Student: Which surface of the target, a bacterial acyl carrier protein, does this nanobody cover?

Tutor: A largely helical face with exposed hydrophobic side chains, plus a neighbouring loop and acidic rim. All structures and outcomes here are computed predictions, and none comes from an experiment.

Student: I number both chains sequentially, without an antibody scheme.

Target: MPTSTELQLQQLVAAKLKVGPERVPLDQSLMDDLGLDSFDVMSVILEIEEAFAPATLSDEAAQELKTLREVAAYIDEQLANQTDLTGF

Starting nanobody: QVQLQESGGGSVQAGGSLRLSCVASGSIGSILLMDWYRQAPGKQRELVAGISDGGDIVYGDFVKGRFTISRDNAKNTVYLQMDSLKPEDTAVYYCAALVRSRGGRFRIYWGHGTQVTVSS

Predicted structure:
């Protein structure tokens, strides 16, 4: 059921939650509902940016995000359009 | 919206000290965490230090007691005191902020970076 990007995001977050990747919820708040402290949230976001370069979650055009499903969709959109994007 | 401005970078000899500052402005009440990252050419950026809104602090493993992060809430400023500098510390140092917005949403903001150069 999860997309390829969603599966990769679950893998990255699983290490912080100390659970199997399949148990990482895609539809809960990354900030509030996963039991991560702010250091872990920041670390996960930056690891995601590195794994999916040139996609970025922190440029001026980045939308505010909440869930891993939203993050995955945003990444997929950026990568599909990357030849037209500079710094997005 | 949050703006971050770094200052205090420069050139020093090995064993020297620098103090970096990061001033935050805008919607600063929404900041959960302010970090320093660094990136040298050809390397991945790495966490140097971070301080949360609750005052919890972390350091990158390479710091080994040489750097100290602190905060002055009256000035909305985070400092990085860097002592016992080594040539390996040469990098651009970036201030970053994790911001919580409405509905539990998030953004990250970055400063423009400040160069630190440590010559042997």
């Amino acid at each position: 059921m999860p997309t390829s990007t969603e599966l990769q995001l679950q893998q990255l977050v699983a290490a912080k939650l100390k659970v199997g990747p399949e148990r990482v919820p895609l539809d809960q708040s990354l900030m509030d509902d996963l039991g991560l402290d702010s250091f872990d949230v920041m670390s996960v976001i930056l690891e995601i940016e590195e794994a999916f370069a040139p996609a970025t979650l922190s440029d001026e055009a980045a939308q505010e995000l909440k869930t891993l499903r939203e993050v995955a969709a945003y990444i997929d959109e950026q990568l599909a359009n990357q030849t037209d994007l500079t710094g997005f | 919206q949050v703006q971050l401005q770094e200052s205090g970078g420069g050139s020093v000899q090995a064993g020297g000290s620098l103090r970096l500052s990061c001033v935050a402005s805008g919607s600063i009440g929404s900041i959960l965490l302010m970090d320093w990252y660094r990136q040298a050419p050809g390397k991945q950026r790495e966490l140097v230090a971070g301080i949360s809104d609750g005052g919890d602090i972390v350091y990158g493993d390479f710091v080994k007691g040489r750097f100290t992060i602190s905060r002055d809430n009256a000035k909305n400023t985070v400092y990085l005191q860097m002592d016992s500098l080594k040539p390996e510390d040469t990098a651009v140092y970036y201030c970053a902020a994790l911001v919580r917005s409405r509905g539990g949403r998030f953004r990250i903001y970055w400063g423009h970076g400040t160069q630190v150069t440590v010559s042997s």

What does F106Y do in the nanobody's CDR3?

Tutor: Predicted binding is reduced. F106 rests against target M31, I45 and L65. Tyrosine keeps the first two and reaches V41, but loses both packing and a backbone hydrogen bond with L65. Its hydroxyl may suit this greasy patch poorly.

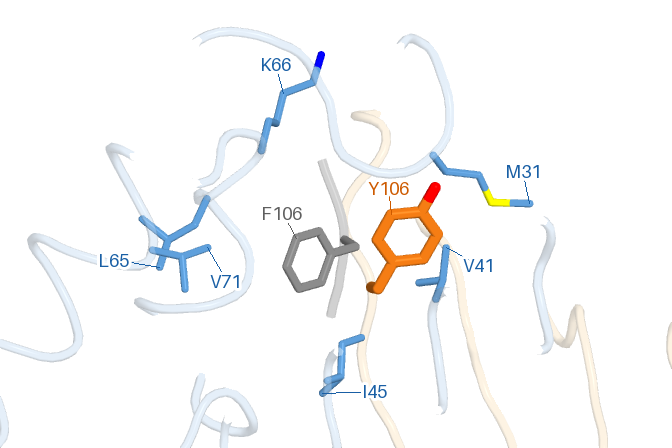
F106Y near target M31, V41, I45 and L65, with the old side chain gray, the new one orange and target residues blue. The close-ups each come from a single predicted structure, whose polar contacts are dashed; some don't hold up in repeat predictions, and the text doesn't count them.

Student: And I108A, further along CDR3?

Tutor: Predicted affinity falls sharply, and the model cannot place the nanobody reliably. Isoleucine covers target M42, I45 and S58; alanine is probably too small to fill that space.

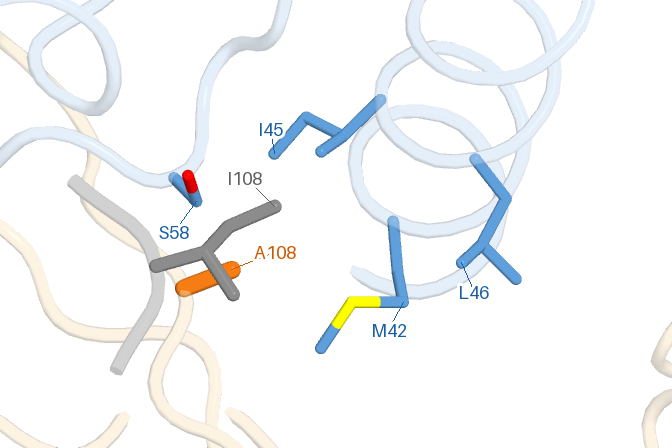
I108A beside target M42, I45, L46 and S58.

Student: What about R100H, also in CDR3?

Tutor: Predicted binding is essentially unchanged. Histidine still touches target M31 and replaces the salt bridge to D32 with a hydrogen bond, so a polar partner may suffice. The starting design remains the current lead.

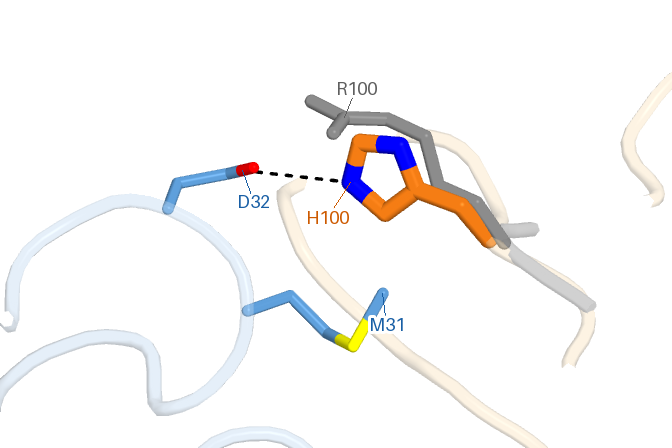
R100H with target M31 and D32.

Student: Suppose we combine CDR1's L32Y with CDR3's R105L?

Tutor: Predicted affinity falls. Tyrosine gives up leucine's contact with target M31 and only grazes S38. Position 105 loses its bonds to target E64 and E70, while reaching hydrophobic L57 and V71. Either mutation could be responsible.

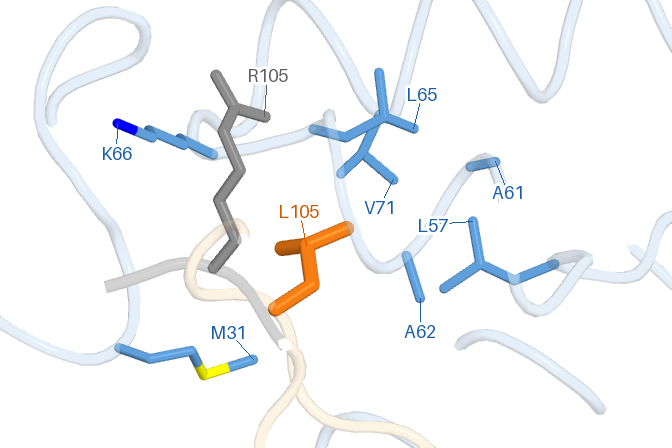
R105L near target L57, L65, K66 and V71.

Student: How does I57F/S101T fare, in CDR2 and CDR3?

Tutor: Predicted binding is improved, making this the current lead. Nanobody position 57 only brushes target F39 before and after, while threonine loses serine's hydrogen bond to target E64. Nanobody R107 gains contacts with target E60 and Q63, but others disappear. The contacts don't clearly explain the gain, and neither mutation can be credited alone.

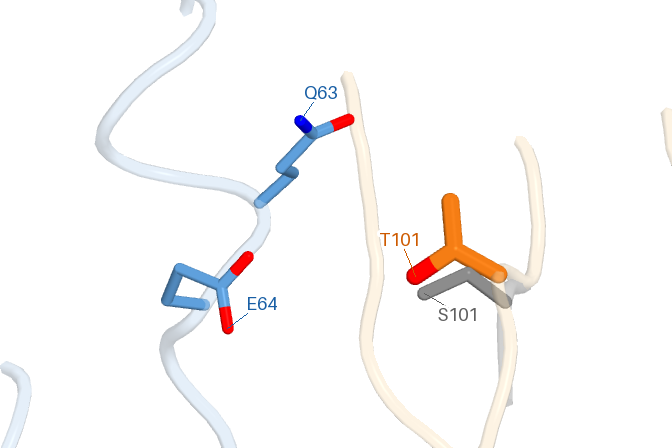
S101T beside target Q63 and E64.

Student: On that background, what happens with L32F?

Tutor: There is a large drop in predicted affinity, with no dependable pose. This CDR1 leucine now only skims target M31 and S38, so lost contact explains little. The ring might crowd the edge or disturb the loop.

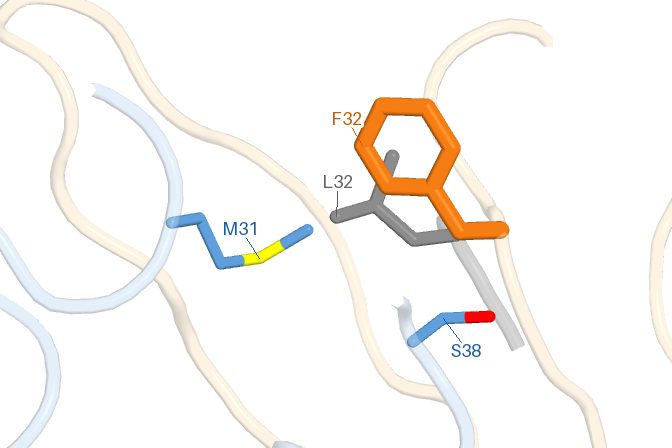
L32F near target M31 and S38.

Student: And V58M in CDR2, together with R105Q?

Tutor: Predicted binding is greatly reduced. Methionine touches target F39 as valine does. Glutamine keeps the hydrogen bond to target E64's backbone but leaves L65. Nanobody D56 also loses target F39, and G103 its bond to target K66, so the damage could originate in either loop.

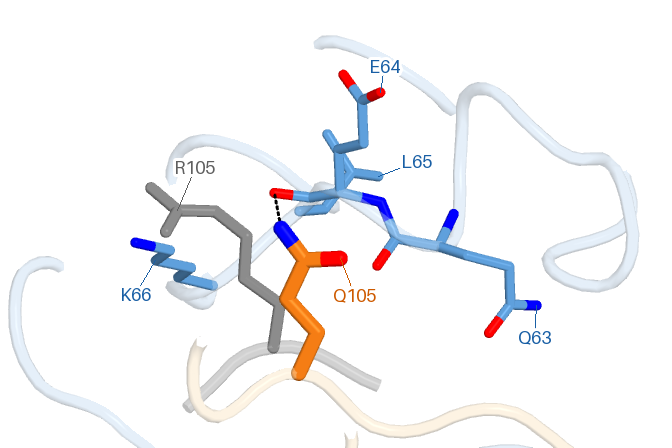
R105Q with target Q63, E64, L65 and K66.

Student: What comes of G104L/R105L, neighbours in CDR3?

Tutor: Predicted affinity falls steeply. Position 104 makes only glancing contact either way. L105 sits against target L65 and V71 but loses E64 and K66, while nanobody F106 leaves L65. Replacing glycine may restrict the loop's turn, though this step doesn't isolate that.

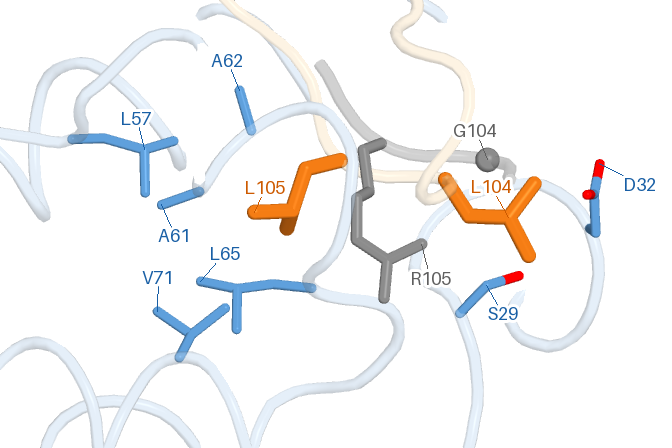
G104L/R105L near target S29, D32, L65 and V71, with the old binder laid onto the new pose.

Student: Take L33I in CDR1 with F106P.

Tutor: The pair greatly reduces predicted binding and leaves the pose uncertain. In the current lead, L33 covers target S38, F39 and M42, and F106 covers M31, I45 and L65. Isoleucine shifts a branch, while proline removes the aromatic ring and constrains the backbone; either might spoil the fit.

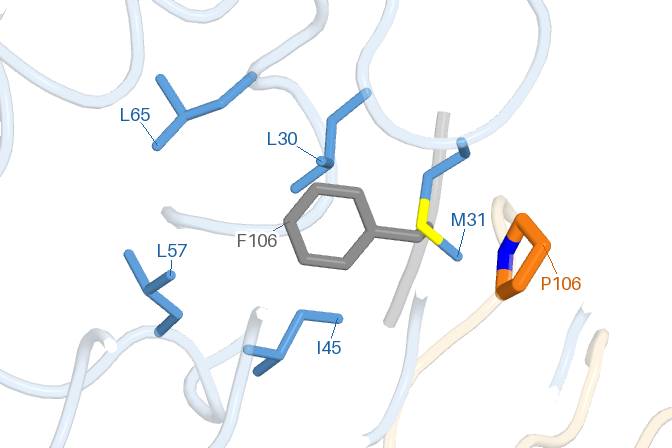
F106P near target M31, I45 and L65.

Student: What about R100Q/T101E in CDR3?

Tutor: Modelled affinity falls a long way. Glutamine loses the salt bridge to target D32 and, unlike histidine, finds no lasting contact. Glutamate, like threonine, hardly reaches target Q63. Together they make the loop more negative, plausibly a liability against an acidic surface.

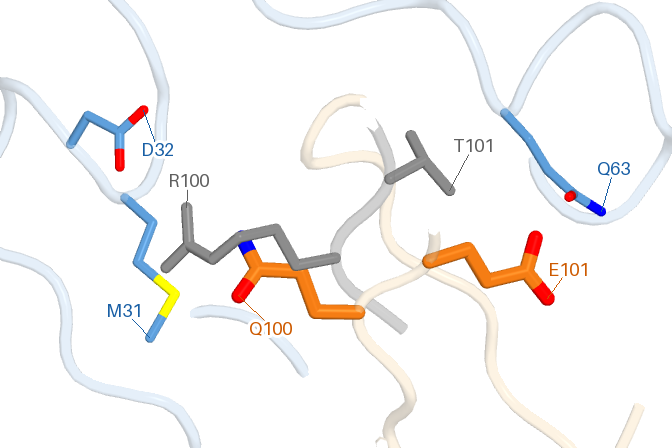
R100Q/T101E with target M31, D32 and Q63.

Student: And R105G/I108A?

Tutor: Predicted binding is much reduced. Glycine loses target E64 and merely brushes L65 and K66. Alanine still touches target M42 and I45 but loses S58. I108A is already costly alone in the starting design, so glycine's share is unclear.

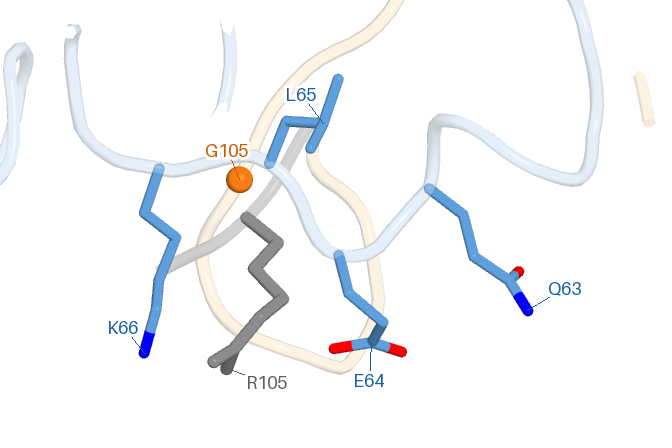
R105G beside target Q63, E64, L65 and K66.

Student: How does R100F/F106N turn out?

Tutor: Predicted affinity drops heavily, and no trustworthy pose emerges. Phenylalanine cannot replace arginine's salt bridge to target D32, and asparagine puts a small polar group where a ring meets target M31, I45 and L65. Both look like chemical mismatches.

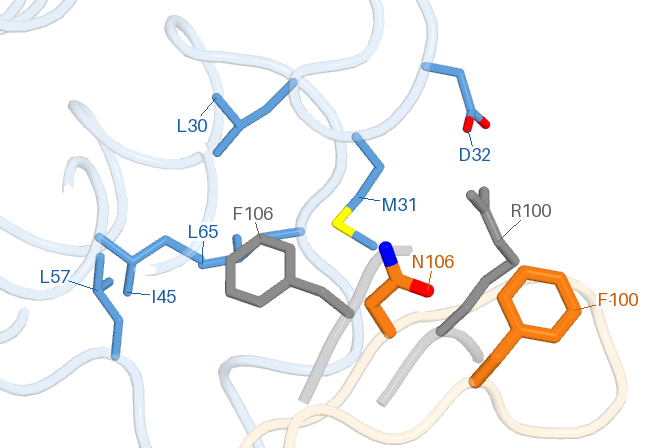
R100F/F106N laid onto the earlier design's pose, near target M31, D32, I45 and L65.

Student: What happens with F106L/R107L, both in CDR3?

Tutor: The result is a large reduction in predicted binding. L106 retains only target M31, suggesting that hydrophobicity without phenylalanine's reach is insufficient. But position 107 also trades a hydrogen bond to target D59's backbone, and contacts with E60 and Q63, for packing against S58.

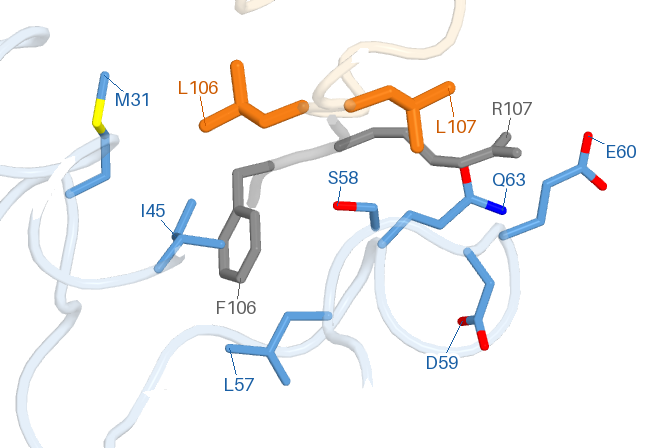
F106L/R107L with target M31, I45, S58, D59 and E60.

Student: And L32I with CDR2's G50P?

Tutor: Predicted affinity falls drastically, with the placement in doubt. Nanobody L32 lightly touches target M31 and S38, and G50 lightly touches F39, so these contacts explain little. Proline might distort the strand leading into CDR2.

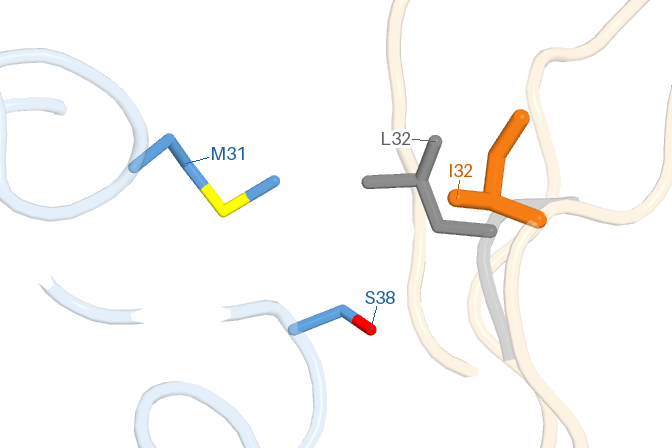
L32I laid onto the earlier design's pose, near target M31 and S38.

Student: What does I108D do?

Tutor: Predicted binding is severely reduced, without a reliable pose. Aspartate would bury a charge against target M42 and I45. As with alanine, the likely problem includes losing a substantial hydrophobic side chain.

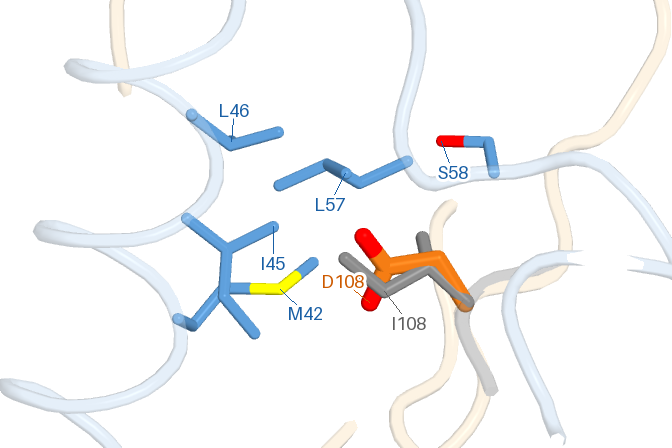
I108D laid onto the earlier design's pose, near target M42, I45 and S58.

Student: And R105F?

Tutor: Predicted affinity rises, and this becomes the current lead. Arginine lies along target E64, L65 and K66. Phenylalanine gives up E64, keeps the other two, and reaches L30, I45, L57, L68 and V71, adding a backbone hydrogen bond with L65. It appears to fill a hydrophobic pocket that leucine, in the earlier pairs, reaches only partly. That seems to outweigh lost contacts, including nanobody R45's salt bridge to target E49.

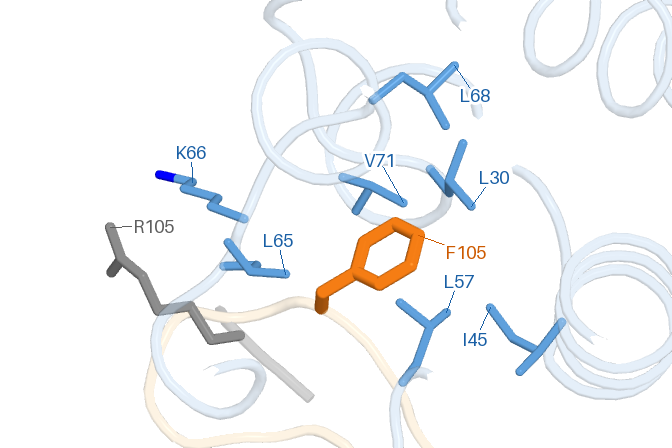
R105F among target L30, I45, L57, L65, L68 and V71.

Student: From there, what about V58Y with CDR3's G103K?

Tutor: Predicted binding is reduced. Tyrosine maintains valine's contact with target F39. Lysine touches target E64, but glycine's backbone hydrogen bond to Q63 disappears, as do those from nanobody T101 and R102. The turn may need glycine, although tyrosine could contribute.

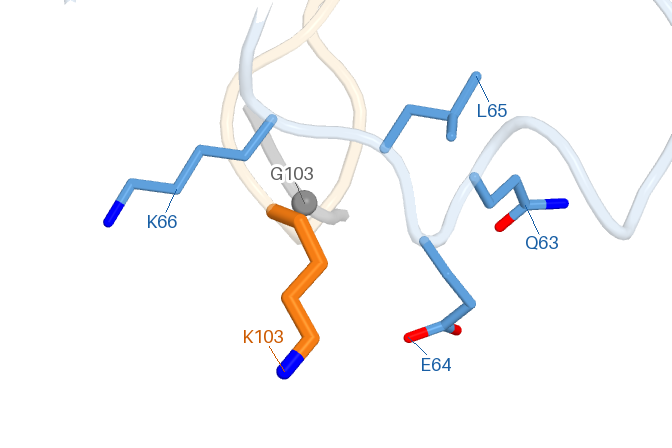
G103K near target Q63, E64, L65 and K66.

Student: And G50S in CDR2?

Tutor: Predicted affinity falls. Serine presses against target F39, which glycine only grazes, but nanobody S52 loses that same contact. There may be little spare room around the ring.

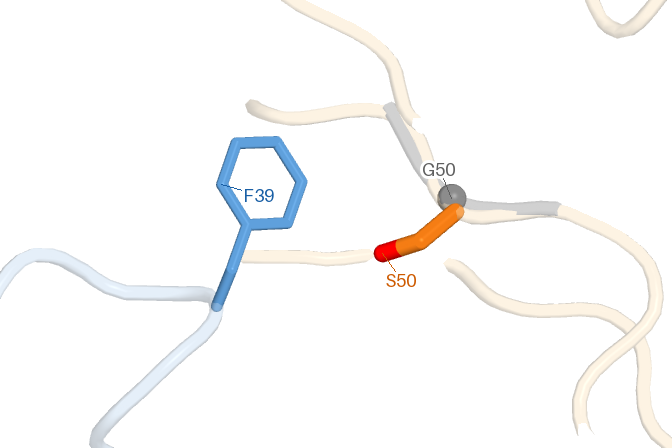
G50S beside target F39.

Student: Which design comes out best overall?

Tutor: The one carrying I57F/S101T/R105F. Its predicted binding is improved over the start, and its interface is modelled with confidence.

Final nanobody: QVQLQESGGGSVQAGGSLRLSCVASGSIGSILLMDWYRQAPGKQRELVAGISDGGDFVYGDFVKGRFTISRDNAKNTVYLQMDSLKPEDTAVYYCAALVRTRGGFFRIYWGHGTQVTVSS

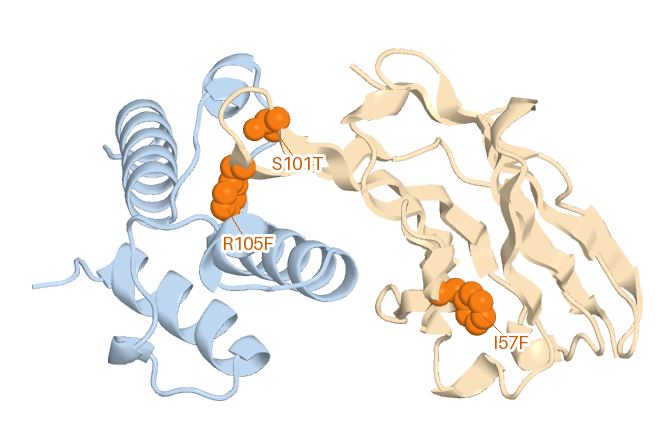
The final complex, with the target pale blue, the binder pale orange and side chains differing from the start as orange spheres.

Student: So what does this target want from a binder?

Tutor: The predictions favor a hydrophobic CDR3 core: F105 in the pocket around target L57, L65 and V71, F106 against target M31 and I45, and I108 over target M42 and L46. Nanobody L33 and L98 extend that cover, while CDR2 surrounds target F39. At the rim, they favor arginine or histidine at 100 facing target D32, and a turn that bonds to target Q63's backbone.

They argue against shrinking or charging 108, adding polarity at 106, enlarging 32 and replacing G50. With less certainty, since the evidence comes from paired mutations, they favor keeping glycines 103 and 104 and avoiding extra negative charge near the acidic rim.